Reading the interface of a minibinder, one variant at a time

The starting design is a 69-residue minibinder that lays its first helix and two loops against a DUF4304 domain-containing protein from Micromonosporaceae. Every structure and binding outcome here is a computer prediction, and none has been measured.

Target sequence: MLRRFVGLLEADLAAAGFVRRGPVFRYFDPEGNGIALNIQRTTALQGEVAFFINVGVLLAPHLRYYFGEDDARRDAMPHHSVWNHRLVATDDTAELPDHTFTLSTEADVEYAATIVRVWLAKNLPGMKTWLGDTDAMLAAAEADRERAARARTEQLASGRWKSGAWPEGRWSTRLIAAYRHAERGDVDAVMDFPHSDPDSVGADIVALARRRAAERKR

Starting binder: MSEKFSEEQIIKFIQHFVLAELGVDVTKEQAKEVLESLTPEEKKILLKDMEDGWPDNVDFLVERYKAIV

Predicted starting complex, target first:
């Protein structure tokens, strides 16, 4: 069942320009901004396959810092994102929303594929637009923060959610934006970010900003 | 050793996760102390979430950081 579902999903995503590696599908523009979608398997009953589908919109300055010499186009995951979403596995006729895709029959495969296809048709064009407009990307990520927090609360209350916390770090949007400021040499924009210790993420951001500001004056 | 991930990669993940959750600047030394404080089971959970690409089950990283403070 899972292999058939992945085959259907791969056909749709390849048509949209994604490249598959294992359970992860990635789309990158020339600047290195991207979209990562994965299939995350989870606990299932005997005879079933269960999984989540996670999507993330990825900002190139952050990926360059995070991966360094490693290849973000190969290794980036949905959680390396400034904007992210776990797909709802149910359509609007379901009594309760559920994030767990469960496959036991061919009908389940077709239903899941339809859910994902509808979601991609609605959302993928906007995500691709963000790759060319990172101001809009960051604004959309910040605007989605309240929706994401509400979705997590509903997930916990619904009784059909997987355990675990949704990582809704308020600082992740600010942190990721700081890498873009740093690459632009905008030292003033990053000085408010916590950077008290020399071996910290904040110190690395400030150091990058200072190097880039110095390079611009040459 | 950590087969899929180097210690440096795990430390960077912990630094970013705790910063994202608490808004505090986390040093490599603090993140290493968090890593060293984990039980074998917590390490397995951490590595699985890193491999799965979604940190669903690693809220304990925040609690361990607070305990080190």
């Amino acid at each position: 069942m899972l292999r058939r579902f992945v085959g259907l999903l791969e056909a749709d995503l390849a048509a949209a320009g994604f490249v598959r590696r294992g359970p992860v599908f990635r789309y990158f523009d020339p600047e290195g901004n991207g979209i990562a979608l994965n299939i995350q398997r989870t606990t299932a009953l005997q005879g079933e396959v269960a999984f989540f589908i996670n999507v993330g919109v990825l900002l190139a300055p952050h990926l360059r810092y995070y991966f360094g010499e490693d290849d973000a186009r190969r290794d980036a995951m949905p959680h390396h994102s400034v904007w992210n979403h776990r797909l709802v596995a149910t359509d609007d006729t379901a009594e309760l929303p559920d994030h767990t895709f469960t496959l036991s029959t061919e009908a389940d495969v077709e239903y899941a594929a339809t859910i994902v296809r509808v979601w991609l048709a609605k959302n993928l064009p906007g995500m691709k637009t963000w790759l060319g407009d990172t101001d809009a990307m960051l604004a959309a990520a910040e605007a989605d923060r309240e929706r994401a927090a509400r979705a997590r609360t509903e997930q916990l209350a619904s009784g059909r959610w997987k355990s675990g916390a949704w990582p809704e770090g308020r600082w992740s949007t600010r942190l990721i934006a700081a890498y873009r400021h740093a690459e632009r040499g905008d030292v003033d924009a990053v000085m408010d970010f916590p950077h008290s210790d020399p071996d910290s993420v904040g110190a690395d951001i400030v150091a990058l900003a200072r190097r880039r500001a110095a390079e611009r004056k040459r | 050793m950590s087969e899929k991930f180097s210690e440096e990669q795990i430390i960077k993940f912990i630094q970013h996760f705790v910063l994202a959750e608490l808004g505090v600047d986390v040093t490599k030394e603090q993140a290493k102390e968090v890593l060293e404080s984990l039980t074998p089971e917590e390490k397995k959970i951490l590595l699985k979430d890193m491999e799965d690409g979604w940190p669903d089950n690693v809220d304990f990283l925040v609690e361990r950081y607070k305990a080190i403070v």

The binder's first helix rests on a largely hydrophobic surface formed by target Tyr65, Tyr66, Leu175, Phe193 and Val201. The loop around binder Asp25 follows the target from Pro194 to Gly202, while the loop from binder Asp52 to Asp56 meets target Gln40, His79 and Arg86. Each variant is made from the best design so far, the incumbent, and compared with it.

1. In the binder's first helix, His16 lies against target Tyr65, Tyr66, Leu175 and Val201 and hydrogen-bonds to Tyr179, while binder Leu19 touches target Leu175, Phe193 and Val201. Does His16Phe/Leu19Phe make the binder stick better? No, predicted binding stays roughly where it was, and the incumbent stands. Phe16 trades the hydrogen bond for packing against target Tyr179 and Trp171, and Phe19 keeps the leucine's partners. The added packing may offset the lost bond.

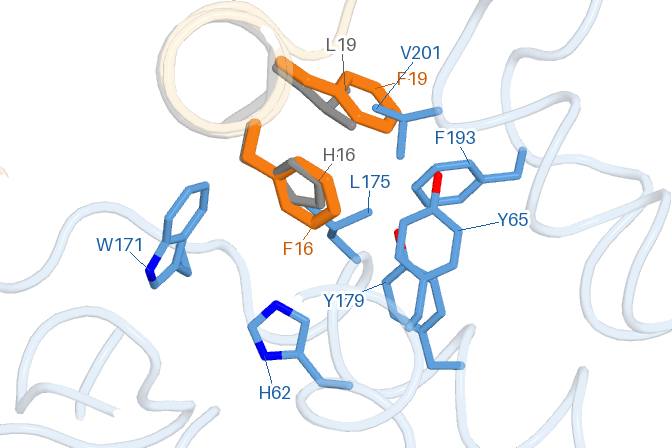
His16Phe/Leu19Phe, with old side chains in gray, new ones in orange, and target residues including Trp171, Tyr179 and Phe193 in blue. In every panel, a dashed line is a polar contact in that particular model; the text follows the consensus of the predictions, so the two can differ.

2. Binder loop residue Trp54 spreads across target Asn54, Pro78, Asn84, Arg86 and Trp166. Nearby, binder Asp56 hydrogen-bonds to target Gln40 and forms a salt bridge with Arg86. Would you expect Trp54Met/Asp56Tyr to help engagement? No, it is predicted to hinder it. No reliable bound arrangement emerges, but losing a broad ring, a charge pair or both could be responsible.

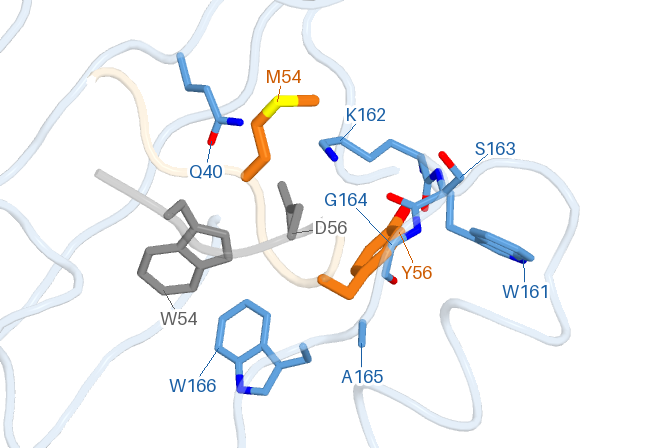
Trp54Met/Asp56Tyr laid onto the earlier design's pose, near target Gln40, Trp161 and Trp166.

3. Binder Asp25 touches target Pro194 and hydrogen-bonds to Ser200 and the backbone of His195, Ser196 and Gly202. In the other loop, binder Asp52 touches target Gln40 and bonds through its backbone to Asn38. Would Asp25Ser/Asp52Ile outcompete the incumbent? No, it is predicted to lose, and its placement is uncertain. Serine probably cannot reproduce the carboxylate's hydrogen bonds, though the isoleucine may also cost something.

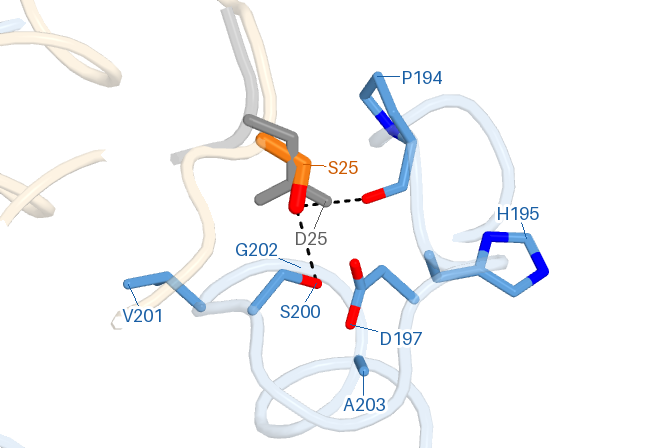
Asp25Ser beside target Pro194, His195, Ser200 and Gly202.

4. Asp25Leu/Glu51Leu replaces that same hydrogen-bonding aspartate along with Glu51, which sits in the binder's third helix and only grazes target Met77. Does this variant lose affinity? Yes, predicted affinity is lost. There is no dependable structure to inspect, but a leucine side chain cannot accept hydrogen bonds, making position 25 the likelier cause.

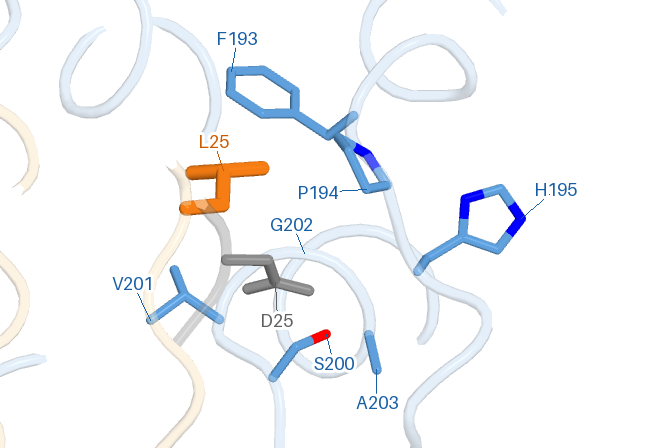
Asp25Leu among target Phe193, Pro194, His195 and Ser200.

5. Binder His16 sits among the target's tyrosines, and binder loop residue Gly53 pairs backbone to backbone with target His79. Does His16Leu/Gly53Tyr compromise binding? Yes, severely, according to the prediction, which cannot settle where the binder sits. A tyrosine may crowd the close approach that glycine allows, although its effect cannot be separated from the loss of the histidine ring.

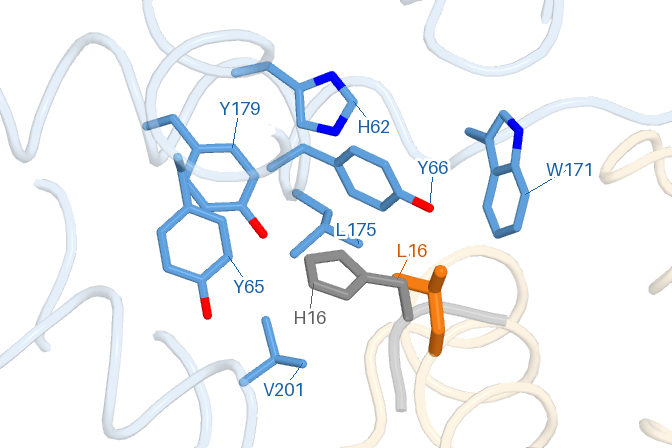
His16Leu with target Tyr65, Tyr66, Leu175 and Tyr179.

6. Phe17, in the binder's first helix, has no consistent contact with the target, whereas binder Asp25 bonds into the loop around target Ser200. Does Phe17Val/Asp25Leu give a better grip? No, predicted binding is worse, with no trustworthy pose. The missing carboxylate is again a reasonable suspect, and shrinking Phe17 might also disturb the binder's own packing.

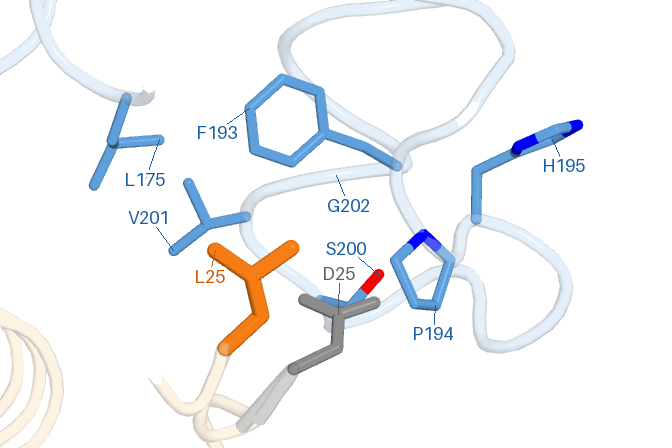
Asp25Leu near target Leu175, Pro194, Ser200 and Val201.

7. Consider binder His16, hydrogen-bonded to target Tyr179, together with binder Glu51, at the fringe of target Met77. Would you expect His16Trp/Glu51Ile to help? No, modelled engagement suffers, and the contacts remain unresolved. Tryptophan may be too bulky for the histidine's place, while a beta-branched isoleucine could unsettle the third helix.

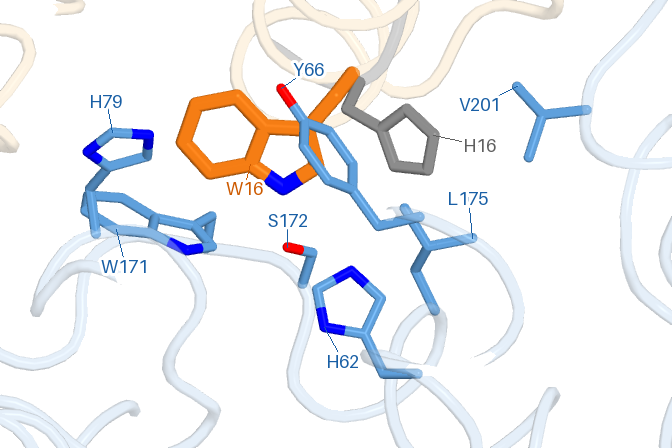
His16Trp among target His62, Tyr66, Trp171 and Leu175.

8. Binder Asn57 lies in a loop and makes no lasting contact with the target. Would Asn57Leu outcompete the incumbent? Plausibly not; the two look evenly matched in the prediction, so the change is left behind. Leucine finds no steady partner either, which probably explains the tie. Binder Trp54 loses its contact with target Trp166 at no apparent cost.

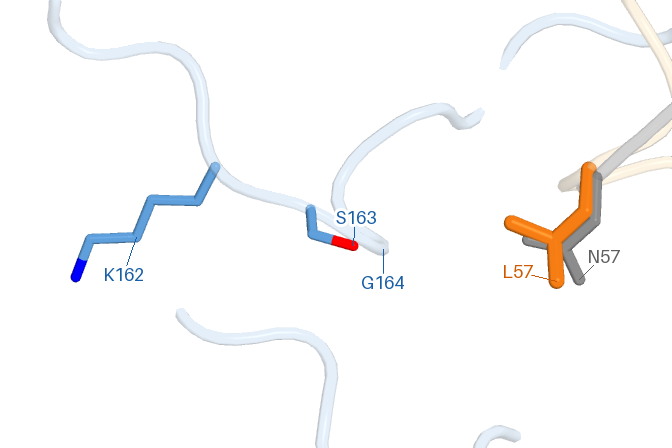
Asn57Leu with target Lys162, Ser163 and Gly164.

9. Ala20, in the binder's first helix, just brushes target Arg170, Trp171 and Ser172, while binder Trp54 covers the patch that includes target Pro78, Arg86 and Trp166. Does Ala20Thr/Trp54Ile lose affinity? No, it gains predicted affinity and becomes the incumbent. Thr20 packs against the residues alanine only brushed and hydrogen-bonds to the backbone of target Ser172. Ile54 touches target Asn54, Asn84 and Arg170, and its backbone bonds to Gln40. Threonine may fill a gap while the smaller isoleucine lets the loop resettle, but neither change is tested alone.

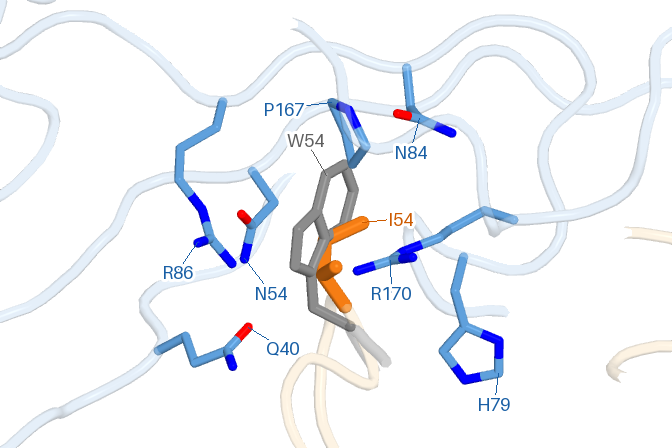
Trp54Ile among target Gln40, Asn54, Asn84 and Arg170.

10. Lys28, in the binder's second helix, rests on target Asp199, and their backbones hydrogen-bond. Binder Gly53 has a similar bond with target His79. Does Lys28Arg/Gly53Glu compromise binding relative to the new incumbent? Yes, computed binding falls sharply, leaving no credible pose. Since arginine preserves the positive charge, suspicion falls mainly on glutamate, which adds bulk and charge where the chains meet closely.

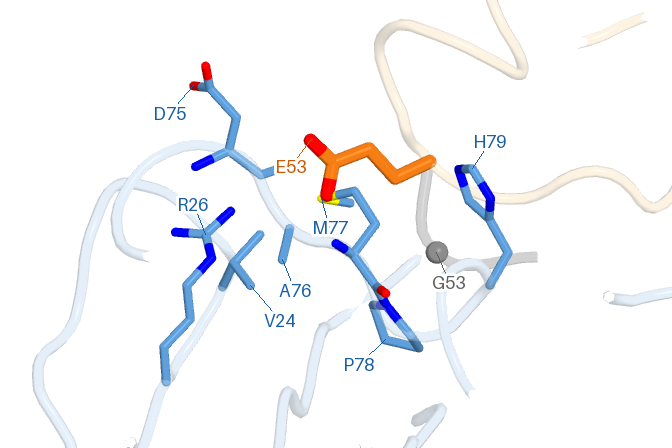
Gly53Glu laid onto the earlier design's pose, near target Met77, Pro78 and His79.

11. Lys12, in the binder's first helix, leans on target Tyr66. Binder Asp52 touches target Gln40, and its backbone now bonds to His79. Does Lys12Phe/Asp52Gln make the binder hold more tightly? No, predicted binding is far worse. Phenylalanine is more rigid than lysine and glutamine longer than aspartate, but without a reliable structure the cause stays open.

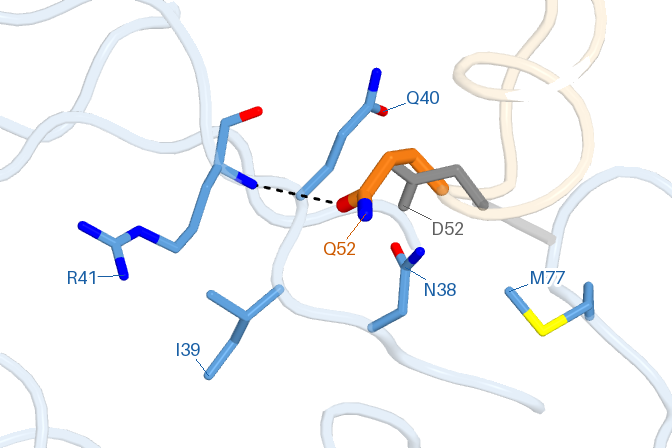
Asp52Gln beside target Asn38, Gln40 and Met77.

12. Gly53Leu alters only the binder glycine whose backbone pairs with target His79. Would you expect it to help engagement? No, it is predicted to hinder it. Leucine packs against target Asn54 and Pro78, but the backbone bond disappears. Binder Thr20, Ile54 and Pro55 also lose contact with target Arg170, Asn54 and His79, respectively, although binder Leu19 picks up target Pro194. Making room for a side chain appears to displace the loop.

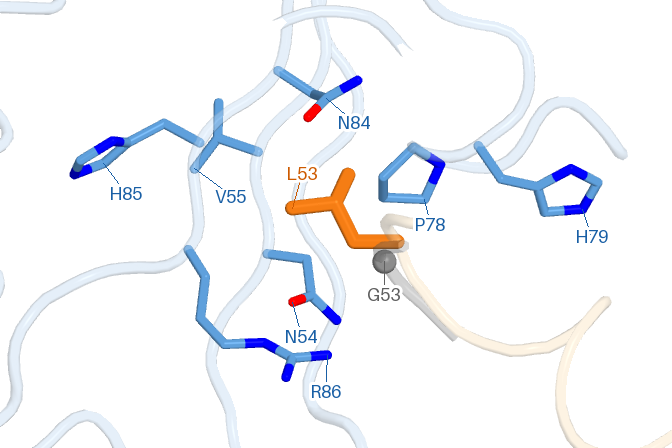
Gly53Leu with the old binder laid onto the new pose, near target Asn54, Pro78 and His79.

13. Phe13, in the incumbent's first helix, lies against target His79 and Trp171. Would Phe13Ile win a competition for the target? No, it is predicted to lose by a wide margin, and the binder cannot be placed with confidence. Isoleucine is also hydrophobic, so this single change suggests that the phenyl ring's reach and flat face matter beside these aromatic neighbours.

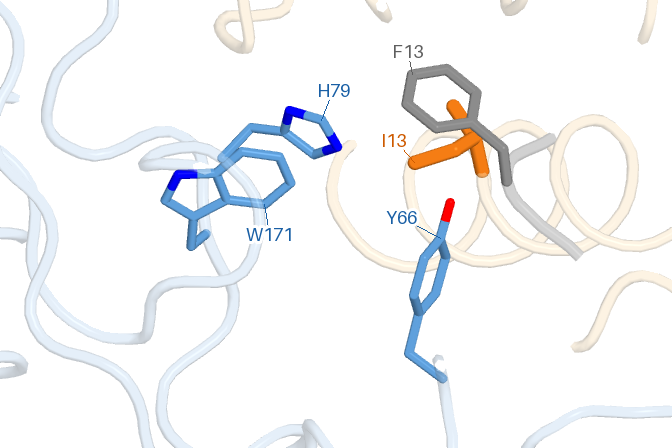
Phe13Ile with target Tyr66, His79 and Trp171.

14. Binder Phe17 now skims target Gly169 and Trp171. Binder Asp25 touches target Pro194 and His195 and bonds to Ser200 and the backbone of Val201 and Gly202. Does Phe17Ser/Asp25His lose affinity? Yes, modelled affinity drops. His25 lies against target Phe193 and Pro194 without those hydrogen bonds. Binder His16 loses its bond to target Tyr179 and its contact with Val201, and binder Leu19 leaves target Phe193. The aspartate may help seat the neighbouring helix, though Ser17 could contribute to the loss.

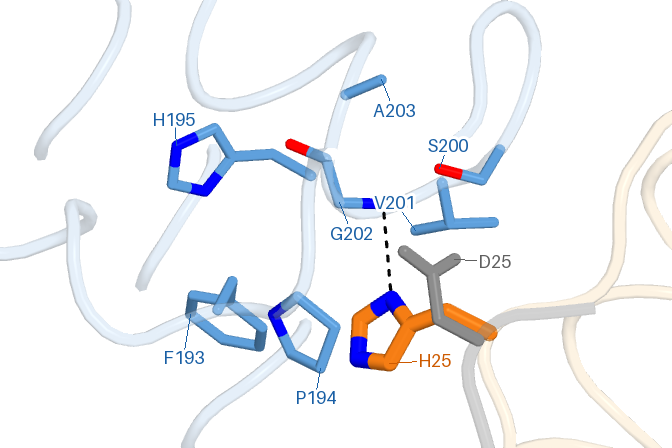
Asp25His beside target Phe193, Pro194, Ser200 and Gly202.

15. Binder Asp52 rests against target Gln40, with its backbone bonded to target His79. Does Asp52Ser compromise binding? No, it is a predicted improvement and becomes the incumbent. Serine keeps the Gln40 contact without the His79 bond. Binder Gly53 gains a backbone bond to target Gln40, and binder Ile54 reaches target Pro78. Meanwhile binder Phe13 and His16 lose contact with target Trp171, and His16 with target Leu175. A small, neutral residue may let the loop sit well enough to outweigh those losses.

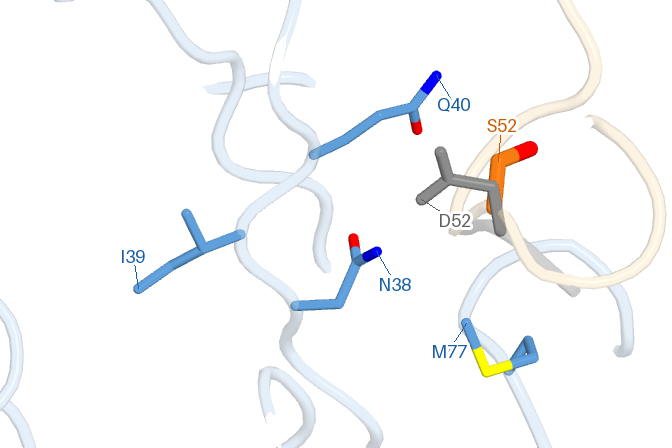
Asp52Ser with target Asn38, Ile39, Gln40 and Met77.

16. The backbone of binder Gly53 now bonds to both Gln40 and His79 of the target. Does Gly53Trp make the binder stick better? No, computed binding is much worse, and no convincing complex forms. As with the other replacements of this glycine, the likely trouble is a lack of room for a side chain.

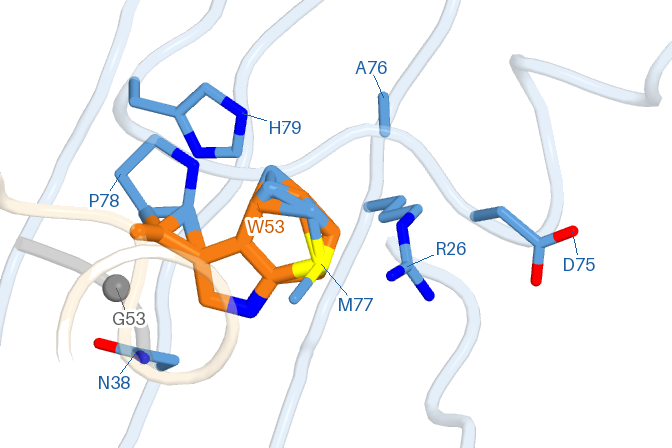
Gly53Trp near target Asn38, Met77, Pro78 and His79.

17. Binder His16 currently touches target Tyr65, Tyr66 and Val201 and hydrogen-bonds to Tyr179. Would you expect His16Tyr to help? No, predicted engagement weakens. Yet tyrosine keeps those partners, bonds to target His62 and adds packing that includes Trp171 and Leu175, while binder Phe13 and Phe17 also gain contacts. These gains do not explain the result. The cost may lie farther away, where binder Asp25 loses its bond to target Gly202 and binder Ile54 leaves target Pro78.

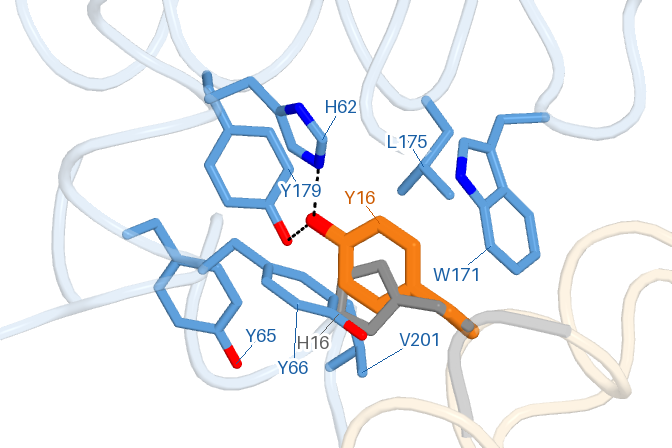
His16Tyr among target His62, Tyr66, Trp171 and Tyr179.

18. Glu21, in the binder's first helix, scarcely reaches target Arg152 and Gly169. Binder Ile54 touches target Asn54, Pro78, His79, Asn84 and Trp166, with a backbone bond to Gln40. Would Glu21Ile/Ile54Met outcompete the incumbent? Yes, it is predicted to, and both changes are kept. Ile21 has no steady target partner, and Met54 retains all the isoleucine's contacts except target Trp166. Methionine's flexibility or the removal of a charge might help, but the contacts do not account for the gain.

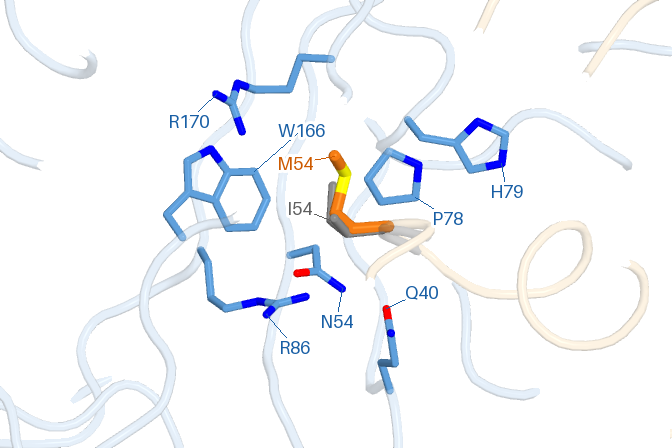
Ile54Met with target Gln40, Asn54, Pro78 and His79.

The best design overall carries Ala20Thr/Glu21Ile/Asp52Ser/Trp54Met, and its predicted binding is far better than that of the starting design.

Final binder: MSEKFSEEQIIKFIQHFVLTILGVDVTKEQAKEVLESLTPEEKKILLKDMESGMPDNVDFLVERYKAIV

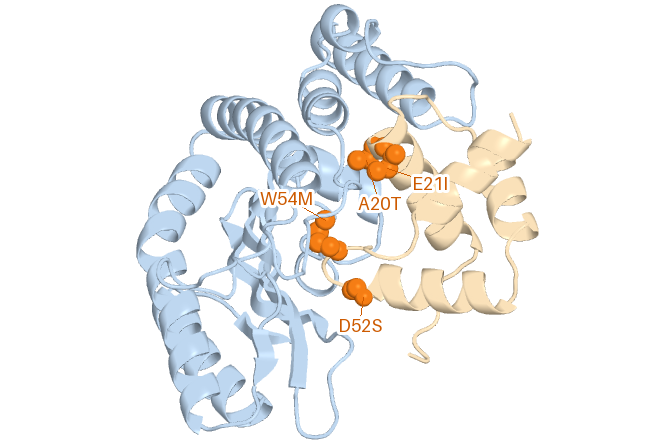
The whole final complex, with the target in pale blue, the binder in pale orange, and side chains that differ from the start as orange spheres.

What, then, does this target want from a binder? Along the first helix, the predictions favor an aromatic ring at position 13, against target His79, and a modest ring at 16, beside target Tyr66 and Tyr179. Histidine serves there, phenylalanine is tolerated alongside Leu19Phe, and tyrosine fares worse despite its extra contacts. Position 19 suits a hydrophobic side chain facing target Leu175, Phe193 and Val201. Threonine at 20 reaches target Arg170 and Trp171, although it, like isoleucine at 21, is favored only as part of a pair.

In the loops, the predictions favor aspartate at binder position 25, bonding to target Ser200 and the nearby backbone. Every variant that replaces it does worse, though each carries a second change. Near target Gln40 and His79, they favor a small serine at 52, glycine at 53 and a medium-sized hydrophobic residue at 54, with binder Asp56 still paired to target Arg86. Met54 appears in both a losing variant and the best design, so its surroundings, perhaps including that salt bridge, seem to matter. The clearest things to avoid are adding bulk at 53, removing the ring at 13, and giving up the loops' hydrogen bonds for more hydrophobic contact.